# A minibinder against a thioredoxin-dependent peroxiredoxin

The starting design is a 63-residue minibinder that lays two helices and a tail against a thioredoxin-dependent peroxiredoxin from Mucoromycotina. All structures and binding effects here are computed rather than measured, and may be mistaken.

Target sequence: MTSIPTSETQRRIPNGTLQHVPYDPNEDLKACPIPQPYKIHEQLKGKKAVIFGIPGPFTPGCSNTHVPGFLTSRDALQAKGISEVVCLSVTDGFVMNAFGKVSDAKDKIIMAGDGSAEYCKALGLDQDLTKNGMGIRSKRFAIVVDDLVVKYIGVEQQRGVTVSGAEAVLAKL

Starting binder: QPASNMPPEQRDWLTLSLEFMQEHLRELPASDREARRNTEAVIRSIRARLAGLPTNDAPVILP

Predicted structure:
């Protein structure tokens, strides 16, 4: 009687293009490879994935808590079927690559830049940190998708990592 | 700009986001006034975007 296929289509994460440098274990720390497109729908189709956003690489909450939490939990996430973990921030892919090297992200977390803030604005997950000398940045969030279908959205409404952390994501798997 | 100019995918996303924010608000303790206030502001902002109205930005959350 009732069709459901359109409801799953309506629950897909929006498409967009980020910029990232693919992991290369032989990359020199000081190298600056050219970022390549990371097209959300193309890269995540057929996968269970986490996309989490940080207000800025090299900032205390992001560097000390959020990214390390996902690194520590990477195997547990994999055991629950997560094949892709993407960290996005409003900055360029060169900065995100350097952040990934400093954070020891390796092949565990894809470090992706939304340099124009276009994707974050499309998600409504941007914020204006101009008074803090940072310009337009993302909020702190985590989104879980399964074949692009959104299963969880956690957006921090106070400073700290709670609903957007790896523990909260694992509880929803 | 009217909501009809919004891409359908973005409208669907904002509708879904609203559902998650409303559930979050229902789960917050009444005593957590700052988180409740911030969440309510986000809900108003999402609703305004869906209606094609100007938004008043939610409070910023520092990194």
């Amino acid at each position: 009687m009732t069709s459901i296929p359109t409801s799953e289509t309506q629950r897909r994460i929006p498409n967009g293009t980020l910029q990232h440098v693919p992991y290369d274990p032989n990359e020199d720390l000081k190298a600056c490879p050219i970022p390549q497109p990371y097209k959300i729908h193309e890269q995540l189709k057929g996968k269970k994935a986490v996309i989490f956003g940080i207000p800025g690489p090299f900032t205390p909450g992001c560097s000390n808590t959020h990214v390390p939490g996902f690194l520590t939990s990477r195997d547990a996430l994999q055991a629950k079927g997560i094949s892709e973990v993407v960290c996005l921030s409003v900055t360029d892919g060169f900065v995100m690559n350097a952040f990934g090297k400093v954070s020891d992200a390796k092949d565990k977390i894809i470090m992706a830049g939304d340099g124009s803030a276009e994707y974050c604005k499309a998600l409504g997950l941007d914020q204006d940190l101009t008074k803090n000398g940072m310009g337009i940045r993302s909020k702190r969030f985590a989104i879980v998708v399964d074949d692009l279908v959104v299963k969880y959205i956690g957006v921090e409404q106070q400073r700290g990592v709670t609903v957007s952390g790896a523990e909260a994501v694992l509880a929803k798997l | 700009q009217p909501a009809s100019n919004m891409p359908p995918e973005q409208r669907d996303w904002l509708t879904l986001s609203l559902e998650f924010m409303q559930e979050h608000l229902r789960e917050l303790p009444a005593s957590d006034r700052e988180a409740r206030r911030n969440t309510e502001a986000v809900i108003r902002s999402i609703r305004a975007r869906l209606a094609g109205l100007p938004t008043n930005d939610a409070p910023v959350i520092l990194p």

On the binder's first helix, Trp13 sits in a hydrophobic patch formed by target Ile13, Pro14, Leu123, Ile143, Val150 and Ile153. On the second, Asn38 and Arg49 hydrogen-bond to the target's backbone. The tail, Val60 to Pro63, rests against target residues including Gln127, Leu129 and Met134. Each mutant is made from, and compared with, the best design so far, called the working design.

## The inner faces of the helices

What does T39N do to binding, given that binder Thr39 only grazes target Gln157? Predicted binding is about the same, and the mutation is not kept. Asn39 lies closer against Gln157, and binder His24 gains a hydrogen bond to the target's backbone. Binder Asp32 and Arg49 lose their hydrogen bonds, so the changes may cancel.

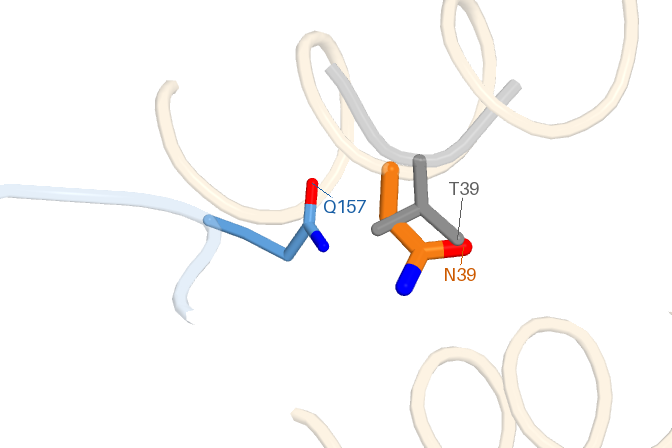
T39N beside target Gln157, with the old side chain gray, the new one orange and the target blue. Throughout, dashed lines are the polar contacts of just the one model drawn; some don't hold up in repeat predictions, and the text doesn't count them.

If we make S17D, where binder Ser17 just brushes target Ile153, do we lose affinity? Yes, predicted affinity falls, and serine stays. The mutant cannot be placed reliably on the target, so there are no contacts to interpret. A plausible cause is the cost of stripping water from a charged group beside a hydrophobic surface.

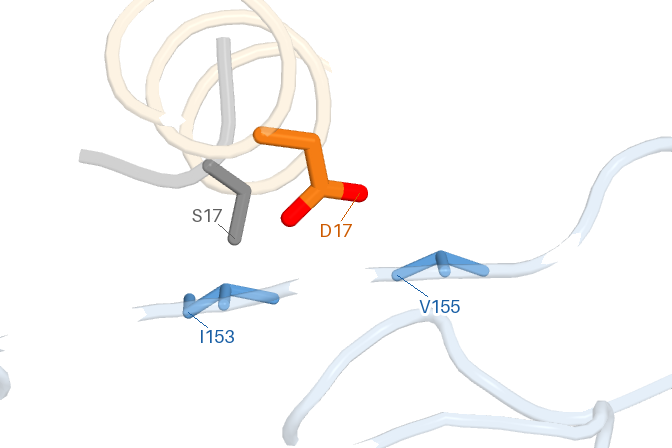
S17D with target Ile153 and Val155.

Can you tell whether S17L, replacing that same serine near target Ile153, improves affinity? Yes, predicted affinity improves greatly, and this mutant becomes the working design. Leu17 nestles against target Leu125 and Ile153, while binder Pro63 gains a backbone hydrogen bond to target Arg159. Leucine probably fills a nonpolar space that serine leaves open and aspartate suits poorly.

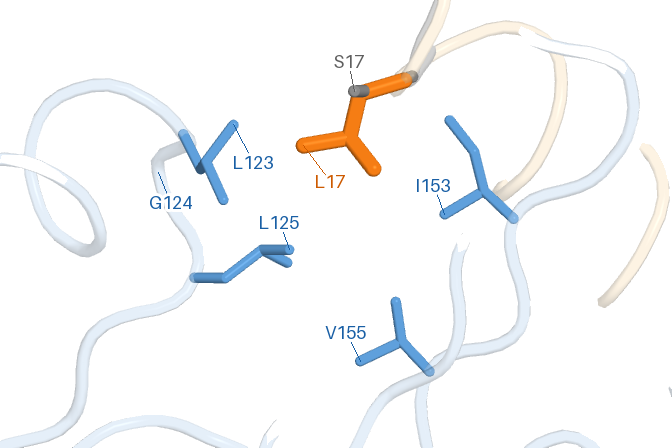
S17L among target Leu123, Gly124, Leu125, Ile153 and Val155.

Binder Phe20 lies against target Tyr152 and Ile153, so what follows from F20L? Modelled binding hardly changes, and phenylalanine stays. Leu20 keeps Ile153 but gives up Tyr152, and binder Glu9 gains a salt bridge to target Arg12. A smaller hydrophobic side chain seems sufficient, though the new bridge could mask a loss.

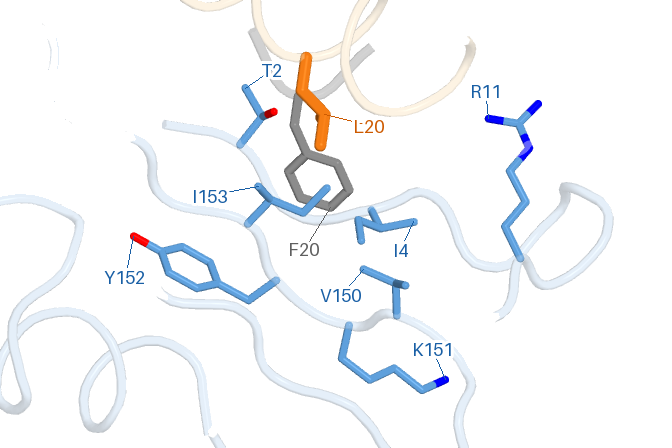
F20L near target Val150, Lys151, Tyr152 and Ile153.

Does D12N cost affinity, with binder Asp12 resting on target Gln10? No, affinity is predicted to hold, and the working design is unchanged. Asn12 still meets that glutamine and also reaches target Pro5. Asparagine has nearly the shape of aspartate without its charge, which suggests the charge matters little here.

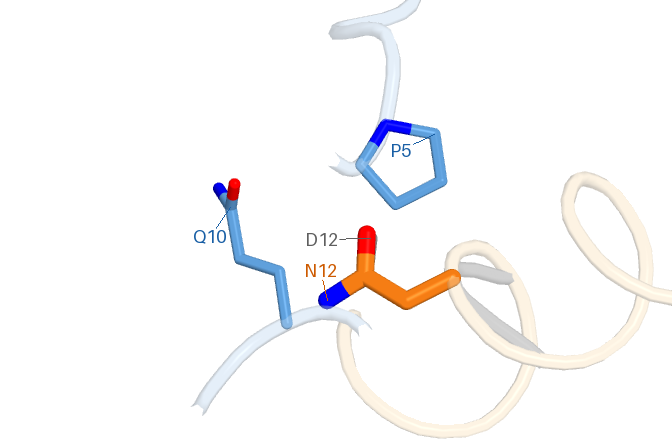
D12N beside target Pro5 and Gln10.

## The tail and the helix flanks

Binder Asn38 lies against target Gln157 and hydrogen-bonds to its backbone, while binder Val60 touches target Gln127 and Leu129. Do N38E and V60L together improve affinity? No, predicted affinity drops sharply, and both are set aside. Glu38 still touches Gln157 but lacks the hydrogen bond, Leu60 only skims the target, and binder Pro63 loses its bond to target Arg159. Glutamate has no amide to donate a hydrogen bond, and leucine may fit the tail's seat poorly. Either could be responsible.

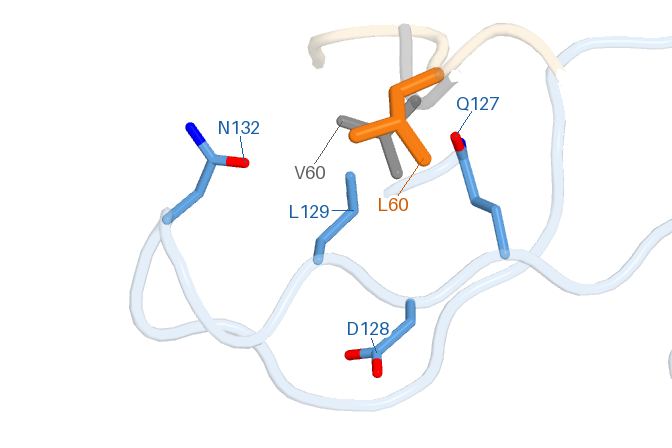
V60L with target Gln127, Asp128, Leu129 and Asn132.

What happens with L16E and E34Q, when binder Leu16 contacts target Arg11 and Val150, and binder Glu34 grazes target Gln157 and Gln158? Computed binding becomes much weaker, and neither is kept. Glu16 retains Arg11 but loses Val150, Gln34 has no lasting contact, and other contacts along the first helix disappear. A charge at the edge of the hydrophobic patch is a likely cost, although the pair does not isolate it.

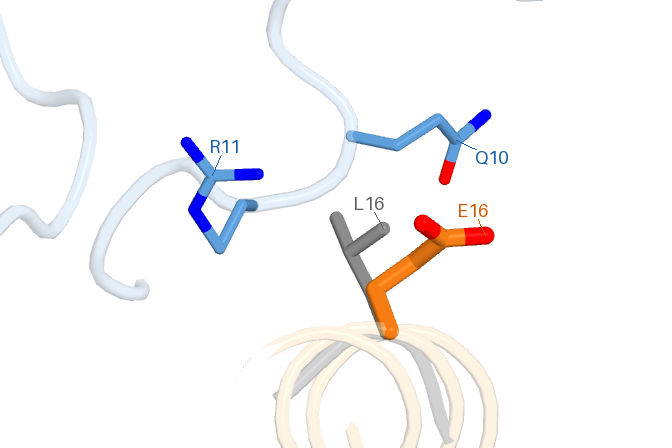
L16E near target Gln10 and Arg11, with the old binder laid onto the new pose.

Binder Ala3 has no stable hold on the target, and binder Asp32 now only brushes target Gln158. Do we lose affinity with A3P and D32I? Yes, predicted affinity falls, and the pair is dropped. Pro3 likewise makes no regular contact, and Ile32 still brushes Gln158. The contacts do not explain this loss.

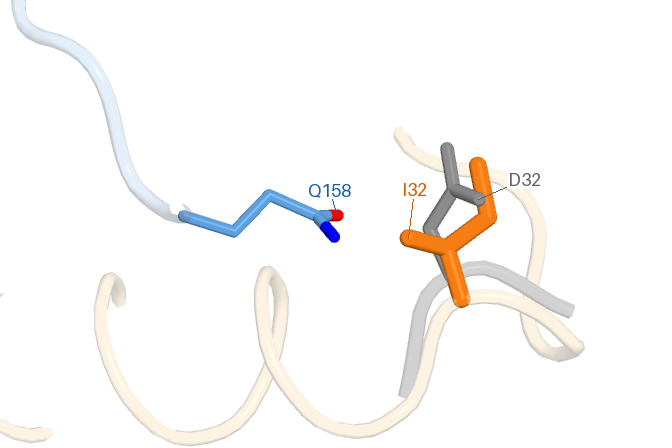
D32I beside target Gln158.

Binder Glu19 forms a salt bridge with target Arg11. Binder Ile61 leans on target Gln157 and Gln158, with a backbone hydrogen bond to Gln127. Would E19M with I61Q raise affinity? No, modelled affinity drops, and the working design stands. Met19 trades the bridge for contact with target Ile4. Gln61 keeps its backbone bond but shifts to target Lys139 and hydrogen-bonds to the backbone of Arg140 and Glu156. These new bonds apparently fail to repay what the pair gives up.

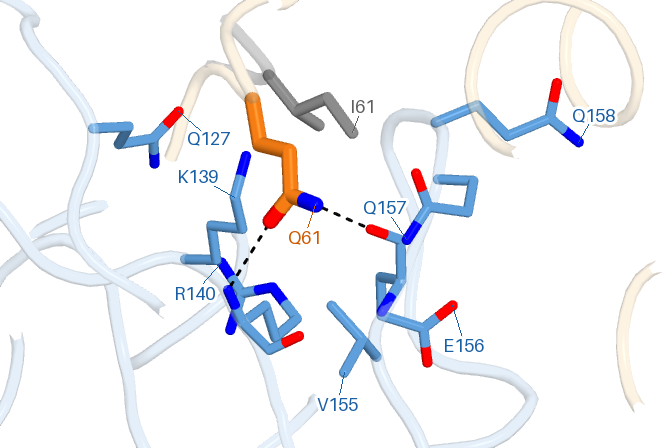
I61Q among target Gln127, Lys139, Arg140, Glu156, Gln157 and Gln158.

How does binding respond to V60E, where the binder's valine sits on target Gln127 and Leu129? It is predicted to weaken, so valine remains. Glu60 holds on to Leu129 but loses Gln127. The leucine tried here also loosens that contact, suggesting that the site prefers valine's compact, branched shape.

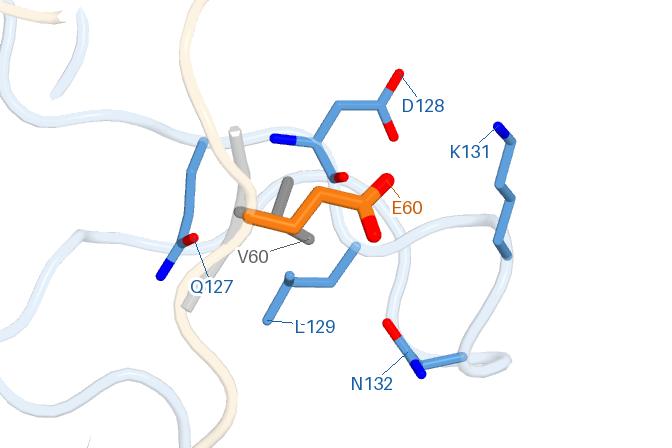
V60E near target Gln127, Asp128, Leu129, Lys131 and Asn132.

If E34D shortens binder Glu34, which lightly touches target Gln157 and Gln158, is affinity lost? Yes, computed affinity falls, and glutamate is retained. Asp34 grazes only Gln157, while binder Asp32 regains a hydrogen bond to Gln158. Such small shifts offer little explanation. Aspartate favors helices less than glutamate does, which might unsettle the second helix.

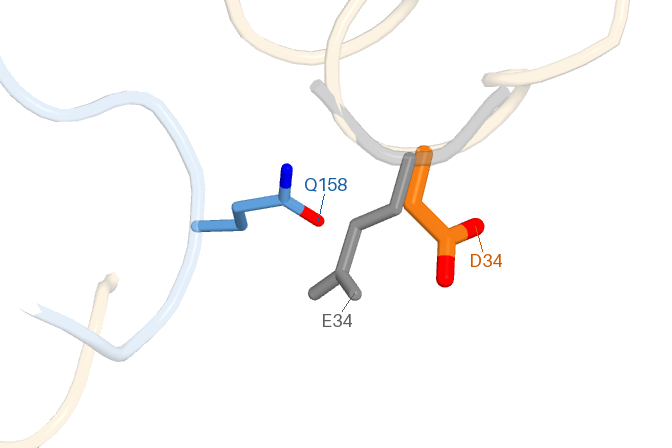
E34D beside target Gln158.

## The hydrophobic patch and its polar border

Is affinity improved by F20I, which removes the binder's ring from target Tyr152 and Ile153? No, predicted affinity is steady, and Phe20 stays. Ile20 makes only glancing contact with Ile153, and binder Glu9 again pairs with target Arg12. As with leucine, the ring appears dispensable, perhaps with some compensation from that salt bridge.

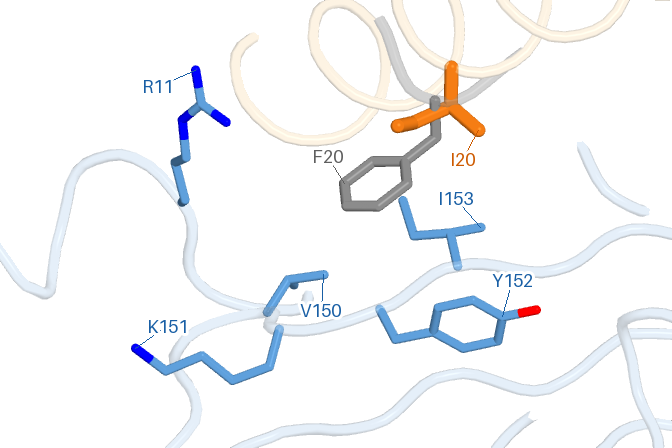
F20I with target Arg11, Val150, Tyr152 and Ile153.

What is the effect of N38S, given binder Asn38's hydrogen bond to the backbone of target Gln157? Modelled binding becomes weaker, and asparagine is kept. Ser38 still touches Gln157 and hydrogen-bonds to it, but no longer to its backbone. Both serine and glutamate lose that particular bond, so asparagine's reach and donor group probably matter.

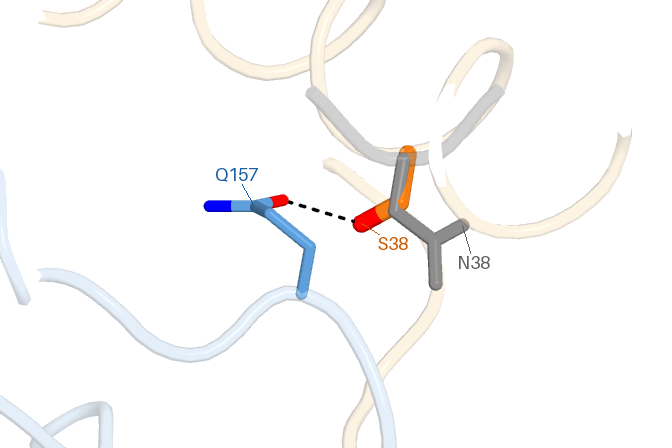
N38S beside target Gln157.

Do we lose affinity with E19M alone, replacing the binder glutamate that pairs with target Arg11? No, predicted affinity is maintained, though the mutation is not adopted. Met19 again settles against target Ile4, so the salt bridge seems replaceable. This points to I61Q as the likely source of the earlier double mutant's loss.

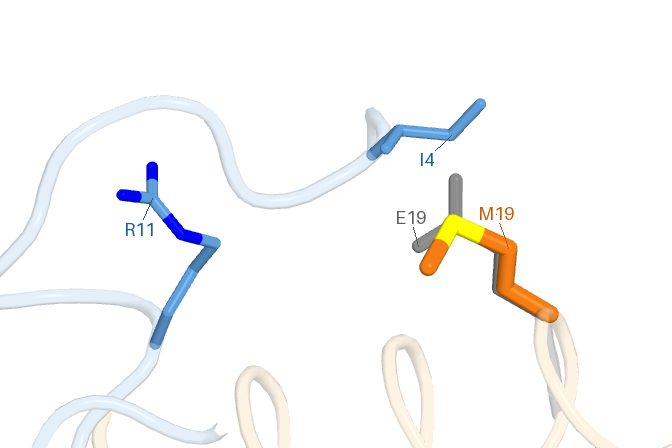
E19M with target Ile4 and Arg11.

Could D12Y improve affinity where binder Asp12 meets target Gln10? No, computed affinity stays level, and aspartate remains. Tyr12 lies against the glutamine and adds a hydrogen bond to it, while binder Trp13 loses contact with target Val150. The new bond may merely replace one to water. With asparagine also tolerated, this position looks permissive.

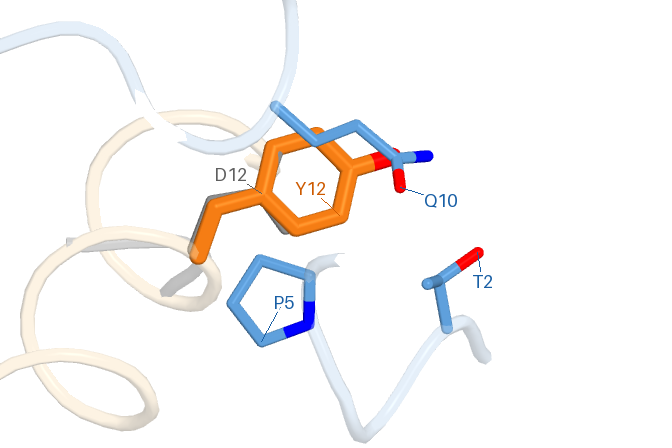
D12Y near target Thr2, Pro5 and Gln10.

Binder Trp13 occupies the hydrophobic patch and hydrogen-bonds to the backbone of target Leu123, while binder Val42 scarcely reaches target Lys139 and Gln157. What do W13F and V42M do together? Predicted binding becomes stronger, and both join S17L in the working design. Phe13 touches the same patch residues without the hydrogen bond, and Met42 lies against target Lys139 and Val155. Binder Glu9 also gains the salt bridge to target Arg12. Methionine may fill spare room while phenylalanine preserves the aromatic packing, but neither mutation can be credited alone.

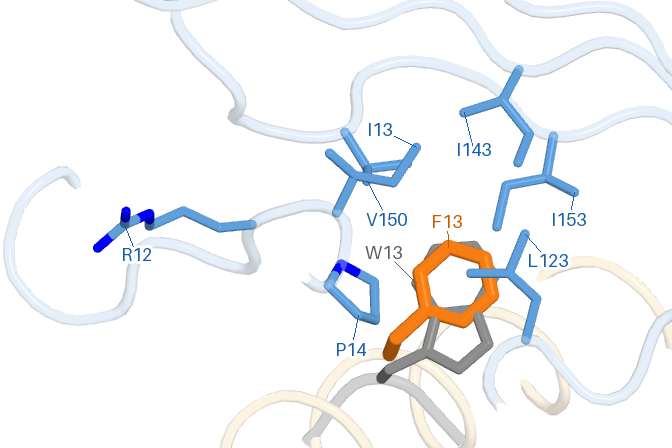
W13F among target Ile13, Pro14, Leu123, Ile143, Val150 and Ile153.

## The rim of the first helix

Binder Leu14 skims target Ala122, Leu123 and Gly124, and binder Glu23 brushes target Met1. Do L14V and E23V sacrifice affinity? No, it is expected to hold, and the working design stays as it is. Val14 skims the same residues, Val23 grazes target Ser3, and binder Gln10 loses its hydrogen bond to the backbone of Ala122. Both mutated positions seem too lightly engaged to matter much.

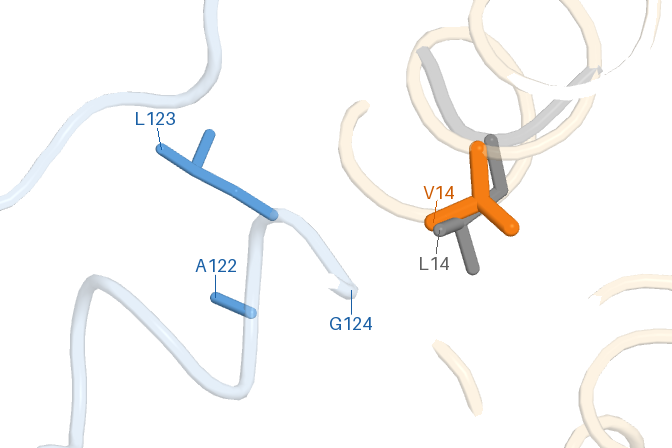
L14V beside target Ala122, Leu123 and Gly124.

Does reversing a charge with E23K improve affinity, where binder Glu23 has only that faint contact with target Met1? No, predicted affinity is steady, and lysine is not adopted. Lys23 finds no lasting partner on the target, which is probably why the charge makes so little difference.

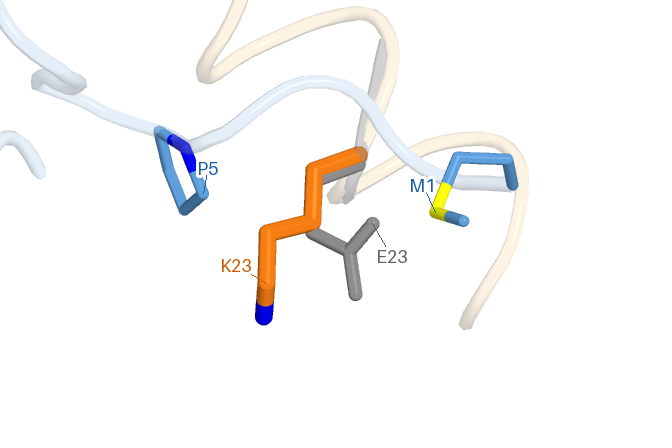
E23K with target Met1 and Pro5.

Binder Glu9 lies against target Arg12 and Pro14, forming a salt bridge with the arginine and a hydrogen bond to the backbone of target Asn15. What consequence does E9V have? Modelled binding is essentially unchanged, and glutamate stays. Val9 only brushes target Arg12, Ile13 and Pro14, and binder Glu19 loses its bridge to target Arg11. These polar links may add little overall, because water competes for the same groups.

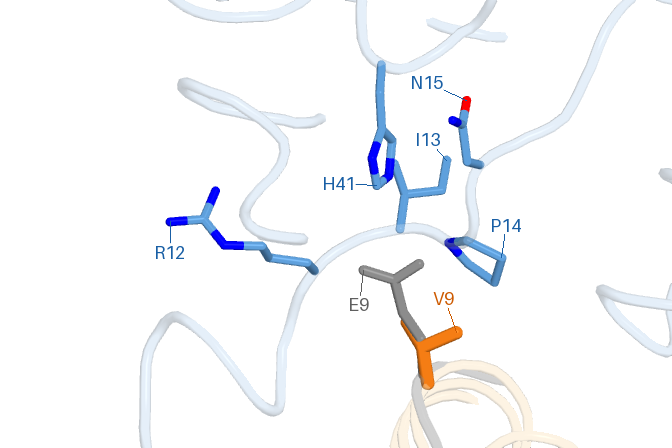
E9V near target Arg12, Ile13, Pro14, Asn15 and His41.

## The whole interface

The best design overall carries S17L, W13F and V42M. It is predicted to bind far better than the starting design, and its interface is modelled with confidence.

Final binder: QPASNMPPEQRDFLTLLLEFMQEHLRELPASDREARRNTEAMIRSIRARLAGLPTNDAPVILP

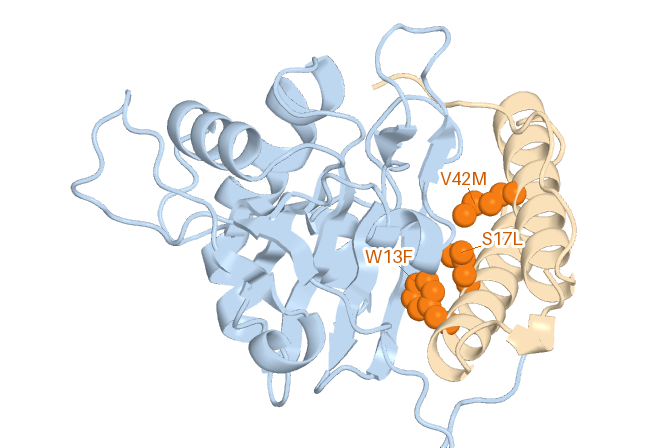
The final complex, with the target pale blue, the binder pale orange and the side chains changed by W13F, S17L and V42M as orange spheres.

The predictions favor a continuous hydrophobic face on the binder's first helix. The clearest gain comes from leucine at position 17, against target Leu125 and Ile153. Beside it belong an aromatic ring at 13 and probably leucine at 16, and Phe13 is favored in combination with Met42 on the second helix. Position 20 accepts each of the hydrophobic side chains tried.

Elsewhere on the binder, the predictions favor Asn38 for its hydrogen bond to the target's backbone, glutamate over aspartate at 34, and the branched, nonpolar Val60 and Ile61 in the tail. Binder positions 9, 12, 14, 19, 23 and 39 tolerate the mutations tried, with no predicted gain.

The predictions argue against negative charge at binder positions 17 and 60, and probably at 16, and against replacing Asn38 or trading the packing of Ile61 for extra hydrogen bonds.